A tyrosine stands out on a loop of the target, mitochondrial zinc maintenance protein 1 from Pucciniales, beside helices that mix greasy and charged side chains. The binder is a nanobody directed at this site. Nothing here is tested at the bench: all structures and all effects on binding are a model's predictions.

Target sequence: MTRSGILRHQAVKVYKQLIRLSDHYPDPSYNLAGKTRECFRSTMSRLEGIQDGTLREEELAKSISKAIFIRKEVEALIFLSRYRELKRRYGDTRHSPN

Starting nanobody: QVQLQESGGGLVQAGGSLRLSCAASGNISSIDFMGWYRQAPGKEREFVAGIQFGITRYADSVKGRFTISRDNAKNTVYLQMNSLKPEDTAVYYCAARRGIFDPYYWGQGTQVTVSS

Predicted structure:
Amino acid sequence: MTRSGILRHQAVKVYKQLIRLSDHYPDPSYNLAGKTRECFRSTMSRLEGIQDGTLREEELAKSISKAIFIRKEVEALIFLSRYRELKRRYGDTRHSPN
Amino acid sequence: QVQLQESGGGLVQAGGSLRLSCAASGNISSIDFMGWYRQAPGKEREFVAGIQFGITRYADSVKGRFTISRDNAKNTVYLQMNSLKPEDTAVYYCAARRGIFDPYYWGQGTQVTVSS
């Protein structure tokens, strides 16, 4: 598999992960899935316009890194939202809630 | 566009307290994150505290000393800073974001100076 093919596979994987996470995003009105699809389409369209193959690969790698960062933030928000809800429902009753 | 206006900075002795405010105005109906970053001379801007979806987060260096709160009716976020230390000296910037794919809006900054 070429480096370009590897990067493309990584991009698809990260964007699919974000779409799967969107069902659990704390704000359903934000339409995380829709924004993720548009971001992917826009990014791939922009990269197709780059003629220099080395530059195109660098820009793809940068966009993958940005997408991974966003995925991690989404995962953290989902985790913290669930943790807060679980603690509110089942927290230790001997602790002051203050 | 969203405009952010900070207030409440100043000079305070170590161990003292300050309360920062940041009011958001403009097209504010869908902001999900509001919070504070700070920047000391010669250093990069760093996260201090934030609220998103009712969840508060704090940098480790301020946990237990700083408290963030948000008044959604006024679209205002507050930072109560207690037990201030000289290393808290920085320009404090209010930050807001509509959603995770959107860029941050920034205030102009307010100076906090903690003397020993």
């Amino acid at each position: 598999m070429t480096r370009s093919g590897i990067l493309r596979h990584q991009a698809v994987k990260v964007y699919k992960q974000l779409i799967r996470l969107s069902d659990h995003y704390p704000d359903p009105s934000y339409n995380l899935a829709g924004k993720t699809r548009e971001c992917f389409r826009s990014t791939m369209s922009r990269l197709e316009g780059i003629q220099d193959g080395t530059l195109r690969e660098e820009e793809l790698a940068k966009s993958i890194s940005k997408a991974i960062f966003i995925r991690k933030e989404v995962e953290a928000l989902i985790f913290l939202s669930r943790y807060r809800e679980l603690k509110r429902r089942y927290g230790d009753t001997r602790h002051s809630p203050n | 566009q969203v405009q952010l206006q900070e207030s409440g900075g100043g000079l305070v002795q170590a161990g003292g307290s300050l309360r920062l405010s940041c009011a958001a105005s403009g097209n504010i109906s869908s902001i999900d994150f509001m919070g504070w970053y700070r920047q000391a001379p010669g250093k990069e801007r760093e996260f201090v505290a934030g609220i998103q979806f009712g969840i508060t987060r704090y940098a480790d260096s301020v946990k237990g000393r700083f408290t963030i709160s948000r008044d959604n009716a006024k679209n205002t976020v507050y930072l109560q800073m207690n037990s201030l230390k000289p290393e808290d000296t920085a320009v404090y910037y209010c930050a807001a974001r509509r959603g995770i794919f959107d860029p941050y809006y920034w205030g102009q900054g307010t100076q906090v100076t903690v003397s020993s």

Numbering runs sequentially along each chain, without an antibody scheme. That tyrosine is target Y30. The binder approaches with its CDR2 loop (including positions 52 to 57) and CDR3 (including 97 to 102), with CDR1 position 32 nearby. Mutations are always in the binder, and each variant is built on and compared with the baseline, the best design so far.

## Positions 57 and 102

Should R to K at position 57, with D to Y at 102, be considered a gain-of-binding variant? R57 grazes target A76, L77 and L80, while D102 hydrogen-bonds to target Y30.

No, it is predicted to lose heavily, and no reliable pose emerges. Losing the aspartate's hydrogen bond may contribute.

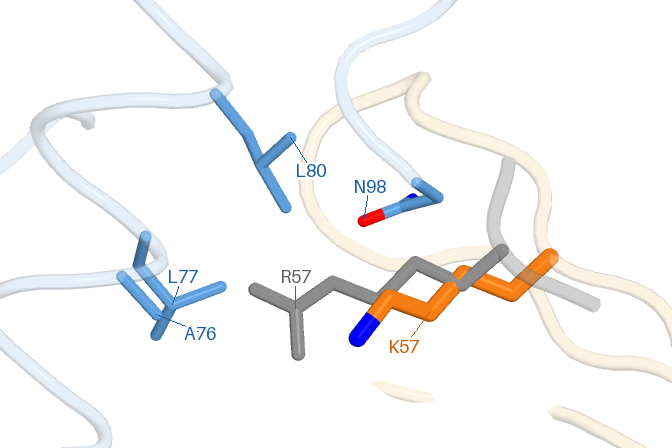
R to K at 57 near target A76, L77 and L80, with the old side chain gray, the new orange and target residues blue. The close-ups each come from a single predicted structure, whose polar contacts are dashed; a bond that most other predictions lack is treated as absent in the text.

## Positions 54 and 57

Hypothetically, would G to W at position 54 and R to L at 57 make binding worse or better? The G54 backbone hydrogen-bonds to target R84, and R57 brushes the helix around target L77.

Worse, the model predicts, without settling on a placement. Tryptophan's bulk or the lost charge could be responsible.

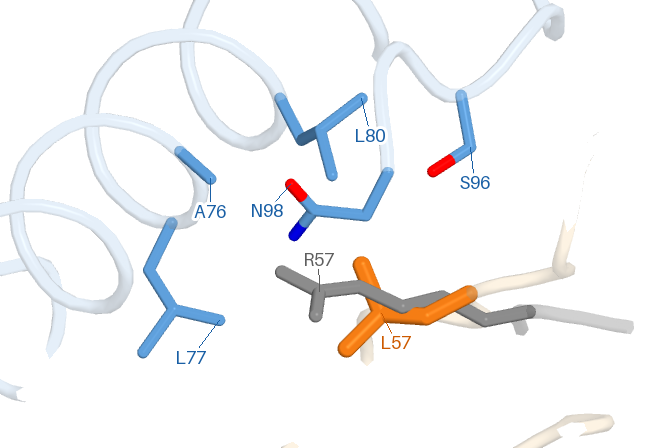
R to L at 57 near target A76, L77 and L80.

## Positions 97 and 101

Do R to Q at position 97 and F to G at 101 do anything to binding? R97 forms a salt bridge with target E73. F101 nestles against target L32, K35, T36, C39 and I70, and its backbone hydrogen-bonds to Y30.

Yes, they greatly weaken predicted binding and leave the pose uncertain. Glycine probably leaves that pocket empty, while glutamine cannot supply the salt bridge.

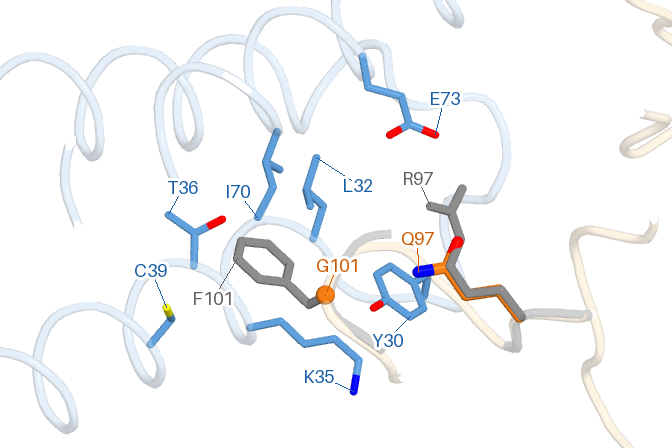
F to G at 101 and R to Q at 97, overlaid on the earlier pose near target L32, I70 and E73.

## Positions 55, 98 and 101

How would I to V at position 55, R to L at 98 and F to I at 101 change the interaction? I55 rests on target L80, R98 has no steady partner, and F101 fills its pocket.

They are expected to weaken it, with no dependable pose. Valine and isoleucine stay greasy but may be too small as replacements.

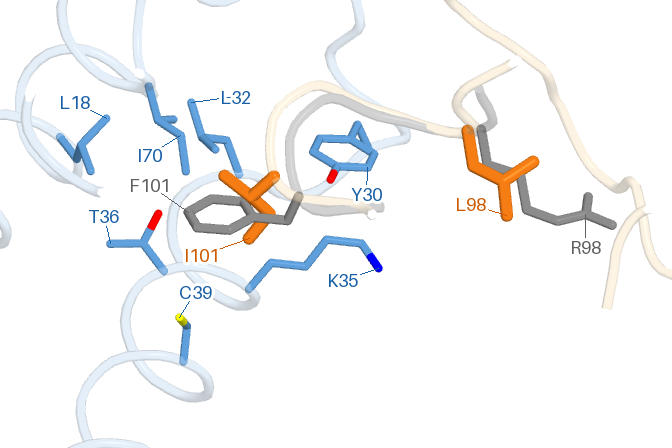
F to I at 101 and R to L at 98 near target Y30, L32 and I70.

## Positions 52 and 100

Should Q to I at position 52, with I to F at 100, count as a gain-of-binding variant? Q52 lies against target L77, and I100 against target I70, E73 and V74.

Yes, it gains predicted binding and becomes the baseline. I52 still meets L77, while F100 adds target Y25 and L77 to the old contacts. Binder R98 gains a salt bridge with target D27, although binder D32 also presses near that like charge. Fuller hydrophobic packing probably helps, but neither mutation can take sole credit.

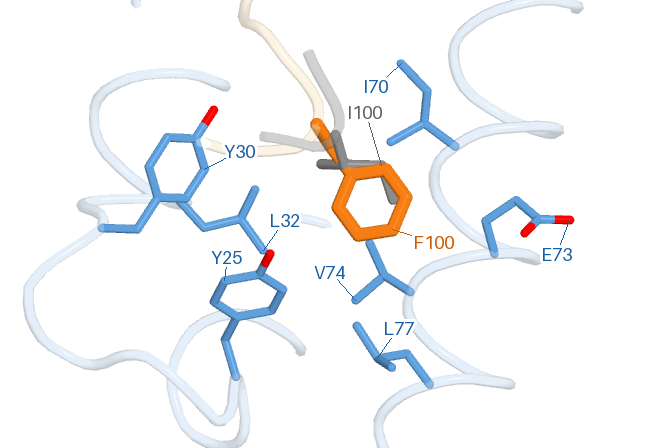
I to F at 100 among target Y25, I70, V74 and L77.

## Positions 57 and 101

Would R to K at position 57 and F to K at 101 make binding worse or better? R57 now pairs with target E73, and F101 occupies the pocket by target L32.

Much worse in the prediction, which offers no trustworthy pose. Burying lysine's charge in a largely greasy pocket is a likely cost.

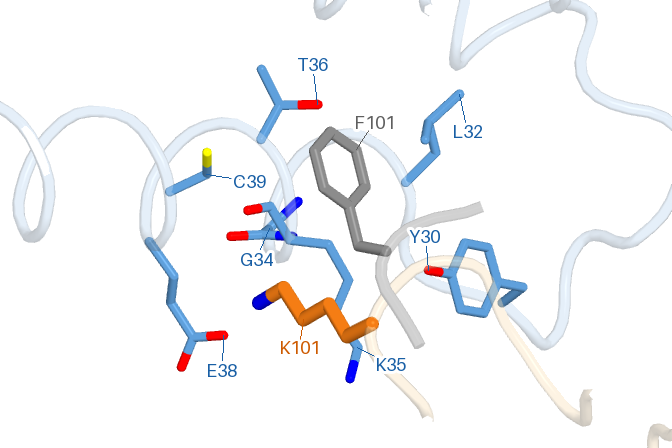
F to K at 101, overlaid on the earlier pose near target L32, K35 and C39.

## Positions 32 and 52

Do D to P at position 32 and I to N at 52 affect binding at all? D32 hydrogen-bonds to target Y25 and crowds target D27, while I52 touches target L77.

Not really: predicted binding is about the same, so the baseline stays. P32 has no steady contact, N52 only skims L77, and binder R98 loses its hydrogen bond to the target S29 backbone. Relief from charge repulsion may offset these losses.

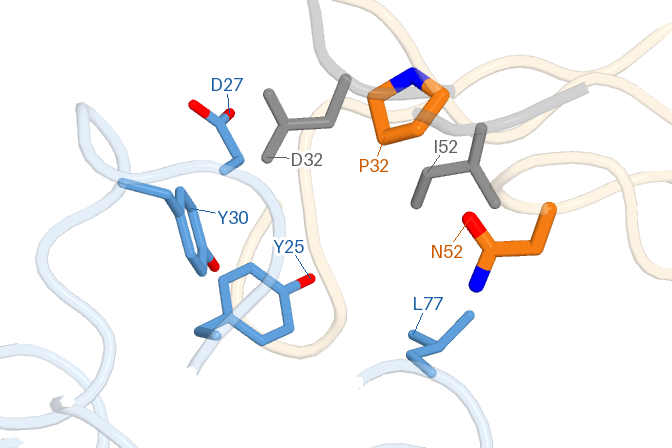
D to P at 32 and I to N at 52 near target Y25, D27 and L77.

## Positions 98, 99 and 101

How would R to Q at position 98, G to F at 99 and F to I at 101 change the interaction? R98 engages target D27, S29 and Y30, G99 grazes Y30, and F101 sits in its pocket.

They would sharply weaken it, the model suggests, leaving the placement unresolved. Removing both a salt bridge and the pocket's ring may explain this.

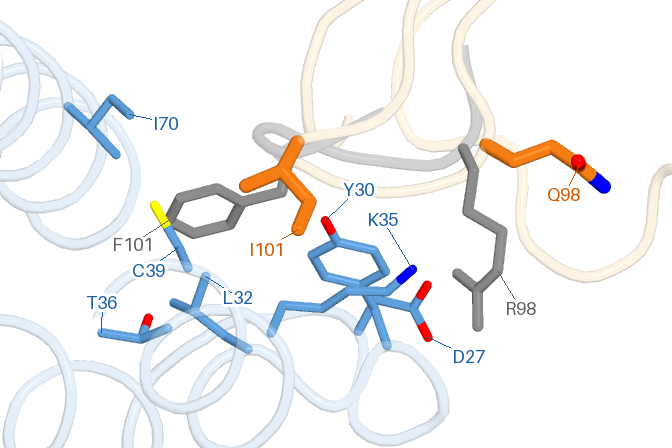
F to I at 101 and R to Q at 98, overlaid on the earlier pose near target D27, Y30 and L32.

## Positions 32, 54 and 99

Is D to E at position 32, with G to N at 54 and G to Y at 99, a gain-of-binding variant? D32 meets target Y25 and D27, the G54 backbone bonds to target R84, and G99 skims target Y30.

No, the computed loss is large and the pose doubtful. Glycine permits tight turns, so replacing two could strain the loops.

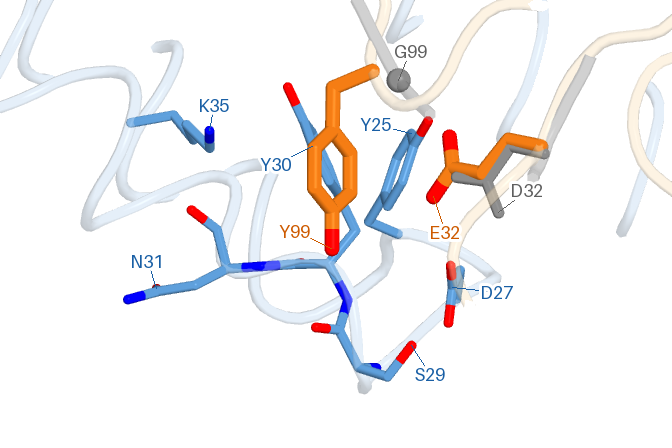
D to E at 32 and G to Y at 99, overlaid on the earlier pose near target Y25, D27 and Y30.

## Positions 99 and 100

Would G to N at position 99 and F to N at 100 leave binding worse or better? G99 brushes target Y30, and F100 spans target Y25, I70, E73, V74 and L77.

Far worse, by prediction, with no convincing pose. Small, polar asparagine seems poorly suited to the surface F100 covers.

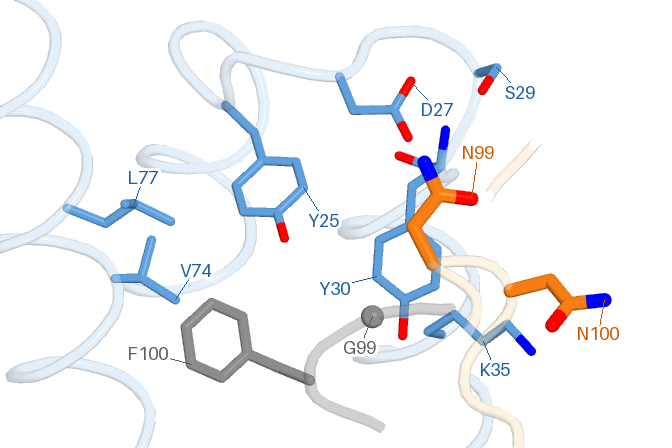
F to N at 100 and G to N at 99, overlaid on the earlier pose near target Y25, Y30 and V74.

## Positions 100 and 102

Do F to D at position 100 and D to Y at 102 do anything to binding? F100 covers the patch around target V74. D102 bonds to and rests on target Y30, and forms a salt bridge with target K35.

Yes, modelled binding falls steeply and the pose becomes unclear. An acid beside target E73 and the loss of K35's partner are both plausible causes.

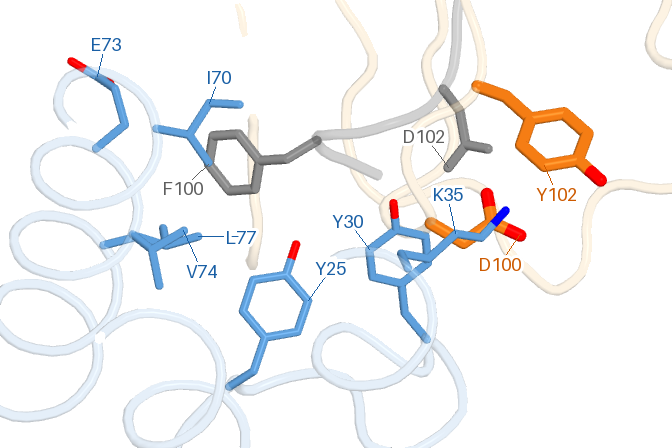
F to D at 100 and D to Y at 102, overlaid on the earlier pose near target Y30, K35 and E73.

## Positions 100 and 102 again

How would F to M at position 100, with D to Y at 102, change the interaction? The same contacts around target V74, Y30 and K35 are involved.

It is predicted to weaken greatly, again without a firm pose. Keeping position 100 greasy is not enough. Suspicion falls on the shared tyrosine, though it is never tried alone.

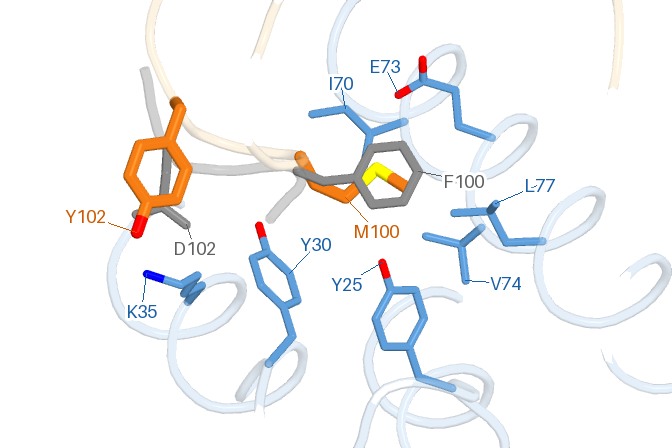
F to M at 100 and D to Y at 102 near target Y30, K35 and V74.

## Positions 53 and 99

Should F to Y at position 53, with G to F at 99, be considered a gain-of-binding variant? F53 leans on target Y25, P26, D27 and L77, while G99 grazes target Y30.

No, it loses much predicted binding and finds no credible placement. The added hydroxyl could interfere, or the turn at 99 may lack room for a ring.

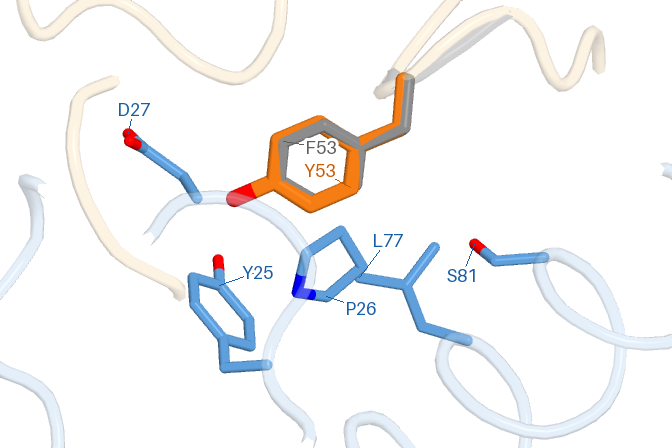
F to Y at 53, overlaid on the earlier pose near target Y25, P26 and D27.

## Positions 53 and 54

Hypothetically, would F to R at position 53 and G to V at 54 make binding worse or better? F53 lies along target Y25 to D27 and L77, and the G54 backbone bonds to target R84.

Better, the model predicts, and this becomes the baseline. The pose shifts: R53 hydrogen-bonds to Y25 and rests on L77, while V54 brushes target L80 and R84. Binder F47, I52 and I55 gain target F69, E73 and A76, respectively. Binder D32 leaves D27, and R57 loses its salt bridge. The new packing and reduced repulsion may outweigh that loss.

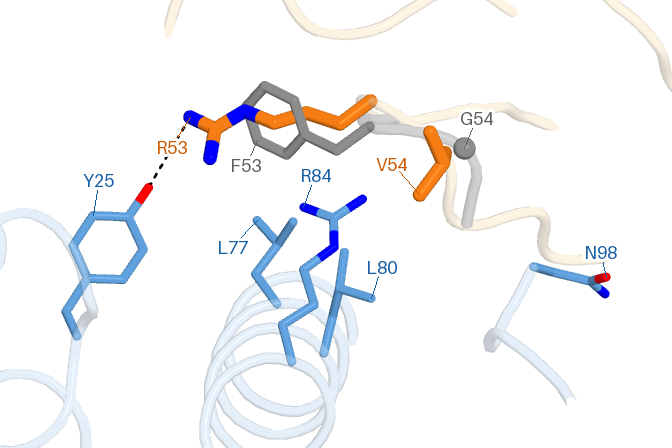
F to R at 53 and G to V at 54 near target Y25, L77 and R84, with the old binder overlaid on the new pose.

## Positions 54 and 100

Do V to G at position 54 and F to I at 100, both starting residues, affect binding? V54 skims target L80 and R84, while F100 now also reaches target Y30 and L32.

Yes, they weaken predicted binding severely. G54 has no steady contact, I100 gives up Y30, L32 and target L77, and binder R53 loses its bond to target Y25. Binder F101 picks up Y30 and L32, apparently too little compensation.

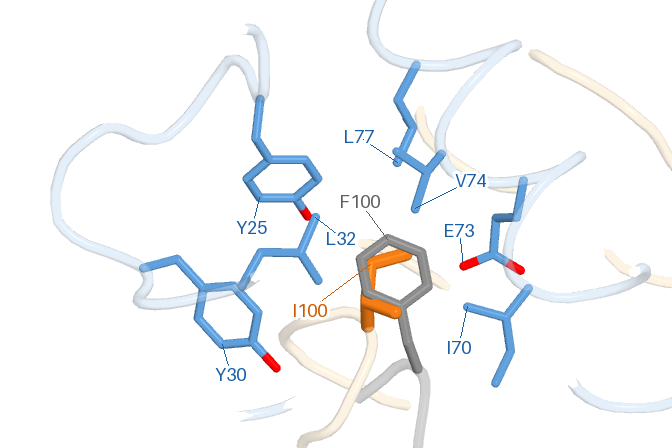
F to I at 100 among target Y25, Y30, L32 and L77.

## Positions 53, 54 and 55

How would R to L at position 53, V to H at 54 and I to L at 55 change the interaction? R53 meets target Y25 and L77, V54 grazes target L80 and R84, and I55 touches target A76 and L80.

They are predicted to strengthen it, giving a new baseline. The pose shifts, with L53 against target Y25, P26, D27 and L77, H54 against L80 and R84, and L55 against L77 and L80. Binder R57 regains target E73, though the F69 contacts go and binder D32 returns to D27. The three probably fit the surface more snugly together.

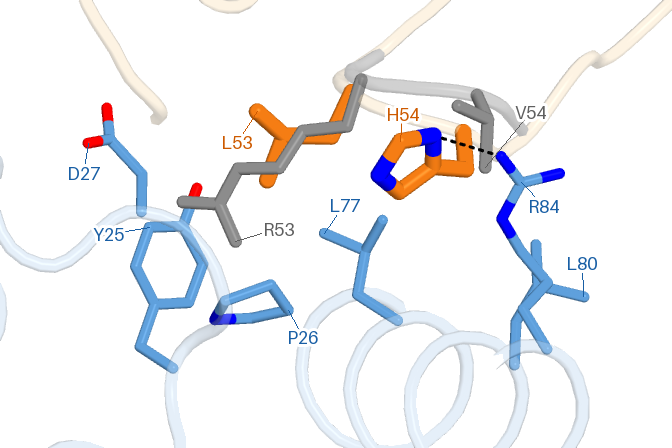
V to H at 54 and R to L at 53 near target Y25, L80 and R84, with the old binder overlaid on the new pose.

## Positions 55 and 100

Is L to M at position 55, with F to W at 100, a gain-of-binding variant? L55 rests on target L77 and L80, and F100 spans target Y25, I70, E73, V74 and L77.

No, the predicted loss is large. M55 adds target S81, and W100 hydrogen-bonds to Y25 and target Y30 but leaves L77. Binder H54 slips off L80. These contacts do not readily explain so large a drop.

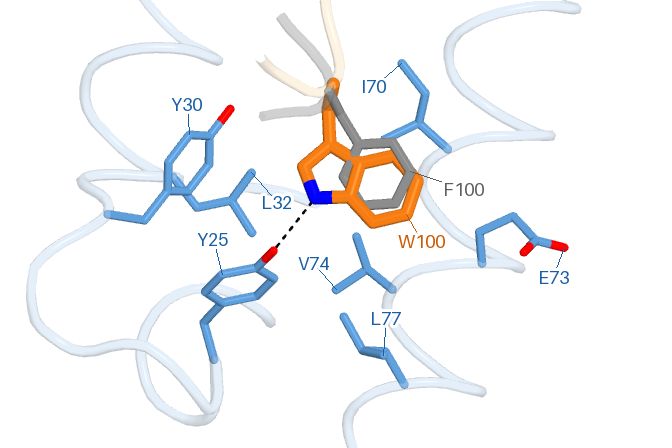
F to W at 100 among target Y25, Y30 and V74.

## Positions 55 and 98

Would L to F at position 55 and R to P at 98 make binding worse or better? L55 touches target L77 and L80. R98 pairs with target D27, hydrogen-bonds to S29 and rests on Y30.

Much worse, according to the model. F55 trades L77 for target S81 and R84, P98 holds nothing steadily, and binder H54 loses L80. Binder R97 replaces R57 at target E73. Losing R98's polar network is a likely cost.

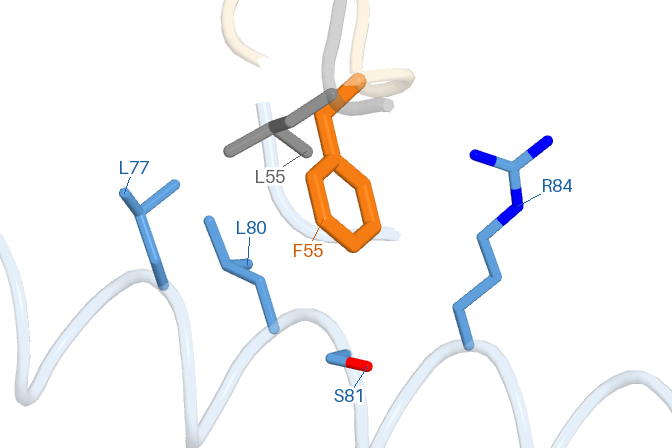
L to F at 55 near target L77, L80 and R84, with the old binder overlaid on the new pose.

## Positions 55 and 57

Do L to Y at position 55 and R to I at 57 do anything to binding? L55 lies on target L77 and L80, and R57 pairs with target E73.

Yes, expected binding weakens greatly. The pose shifts, Y55 adds target S81 and R84, and I57 merely brushes the helix. Binder R97 takes over E73, while L53 loses target P26. The larger ring may push CDR2 out of place.

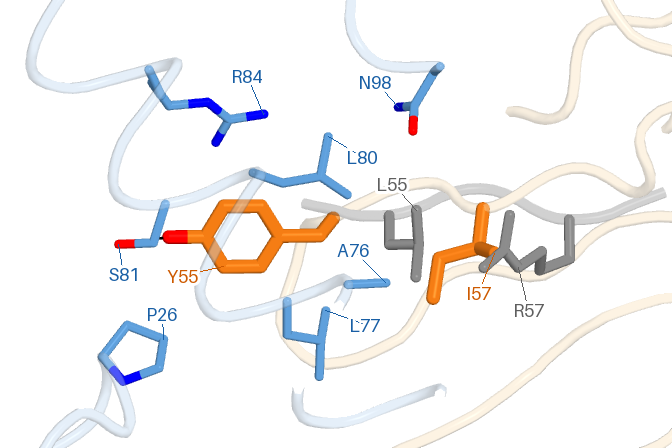
L to Y at 55 and R to I at 57 near target A76, L77 and L80.

## What the target wants

The best design carries I52, L53, H54, L55 and F100 in place of the starting residues. Its modelled interface is confident, and its predicted binding is far better than the start's.

Final nanobody: QVQLQESGGGLVQAGGSLRLSCAASGNISSIDFMGWYRQAPGKEREFVAGIILHLTRYADSVKGRFTISRDNAKNTVYLQMNSLKPEDTAVYYCAARRGFFDPYYWGQGTQVTVSS

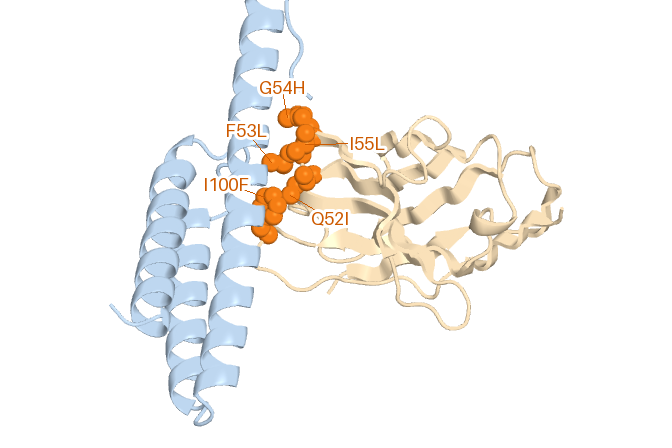
The final complex, with the target pale blue, the binder pale orange and side chains differing from the start as orange spheres.

Every variant combines mutations, so lessons about single positions are inferences. The predictions favor two phenylalanines in CDR3: F100 between target Y25 and the helix bearing I70 to L77, and F101 in the pocket by target L32 and C39. Around them they favor complementary charges, with binder R98 at target D27, D102 at K35 and Y30, and R57 at E73.

In CDR2, they favor moderately sized side chains over target L77 and L80, with leucines at 53 and 55 and histidine at 54, although position 53 also accommodates arginine. Positions 32 and 52 appear more forgiving. The predictions argue against replacing either phenylalanine or G99, removing the charges at 98 and 102, or putting a longer or aromatic side chain at 55, even when it reaches more of the target.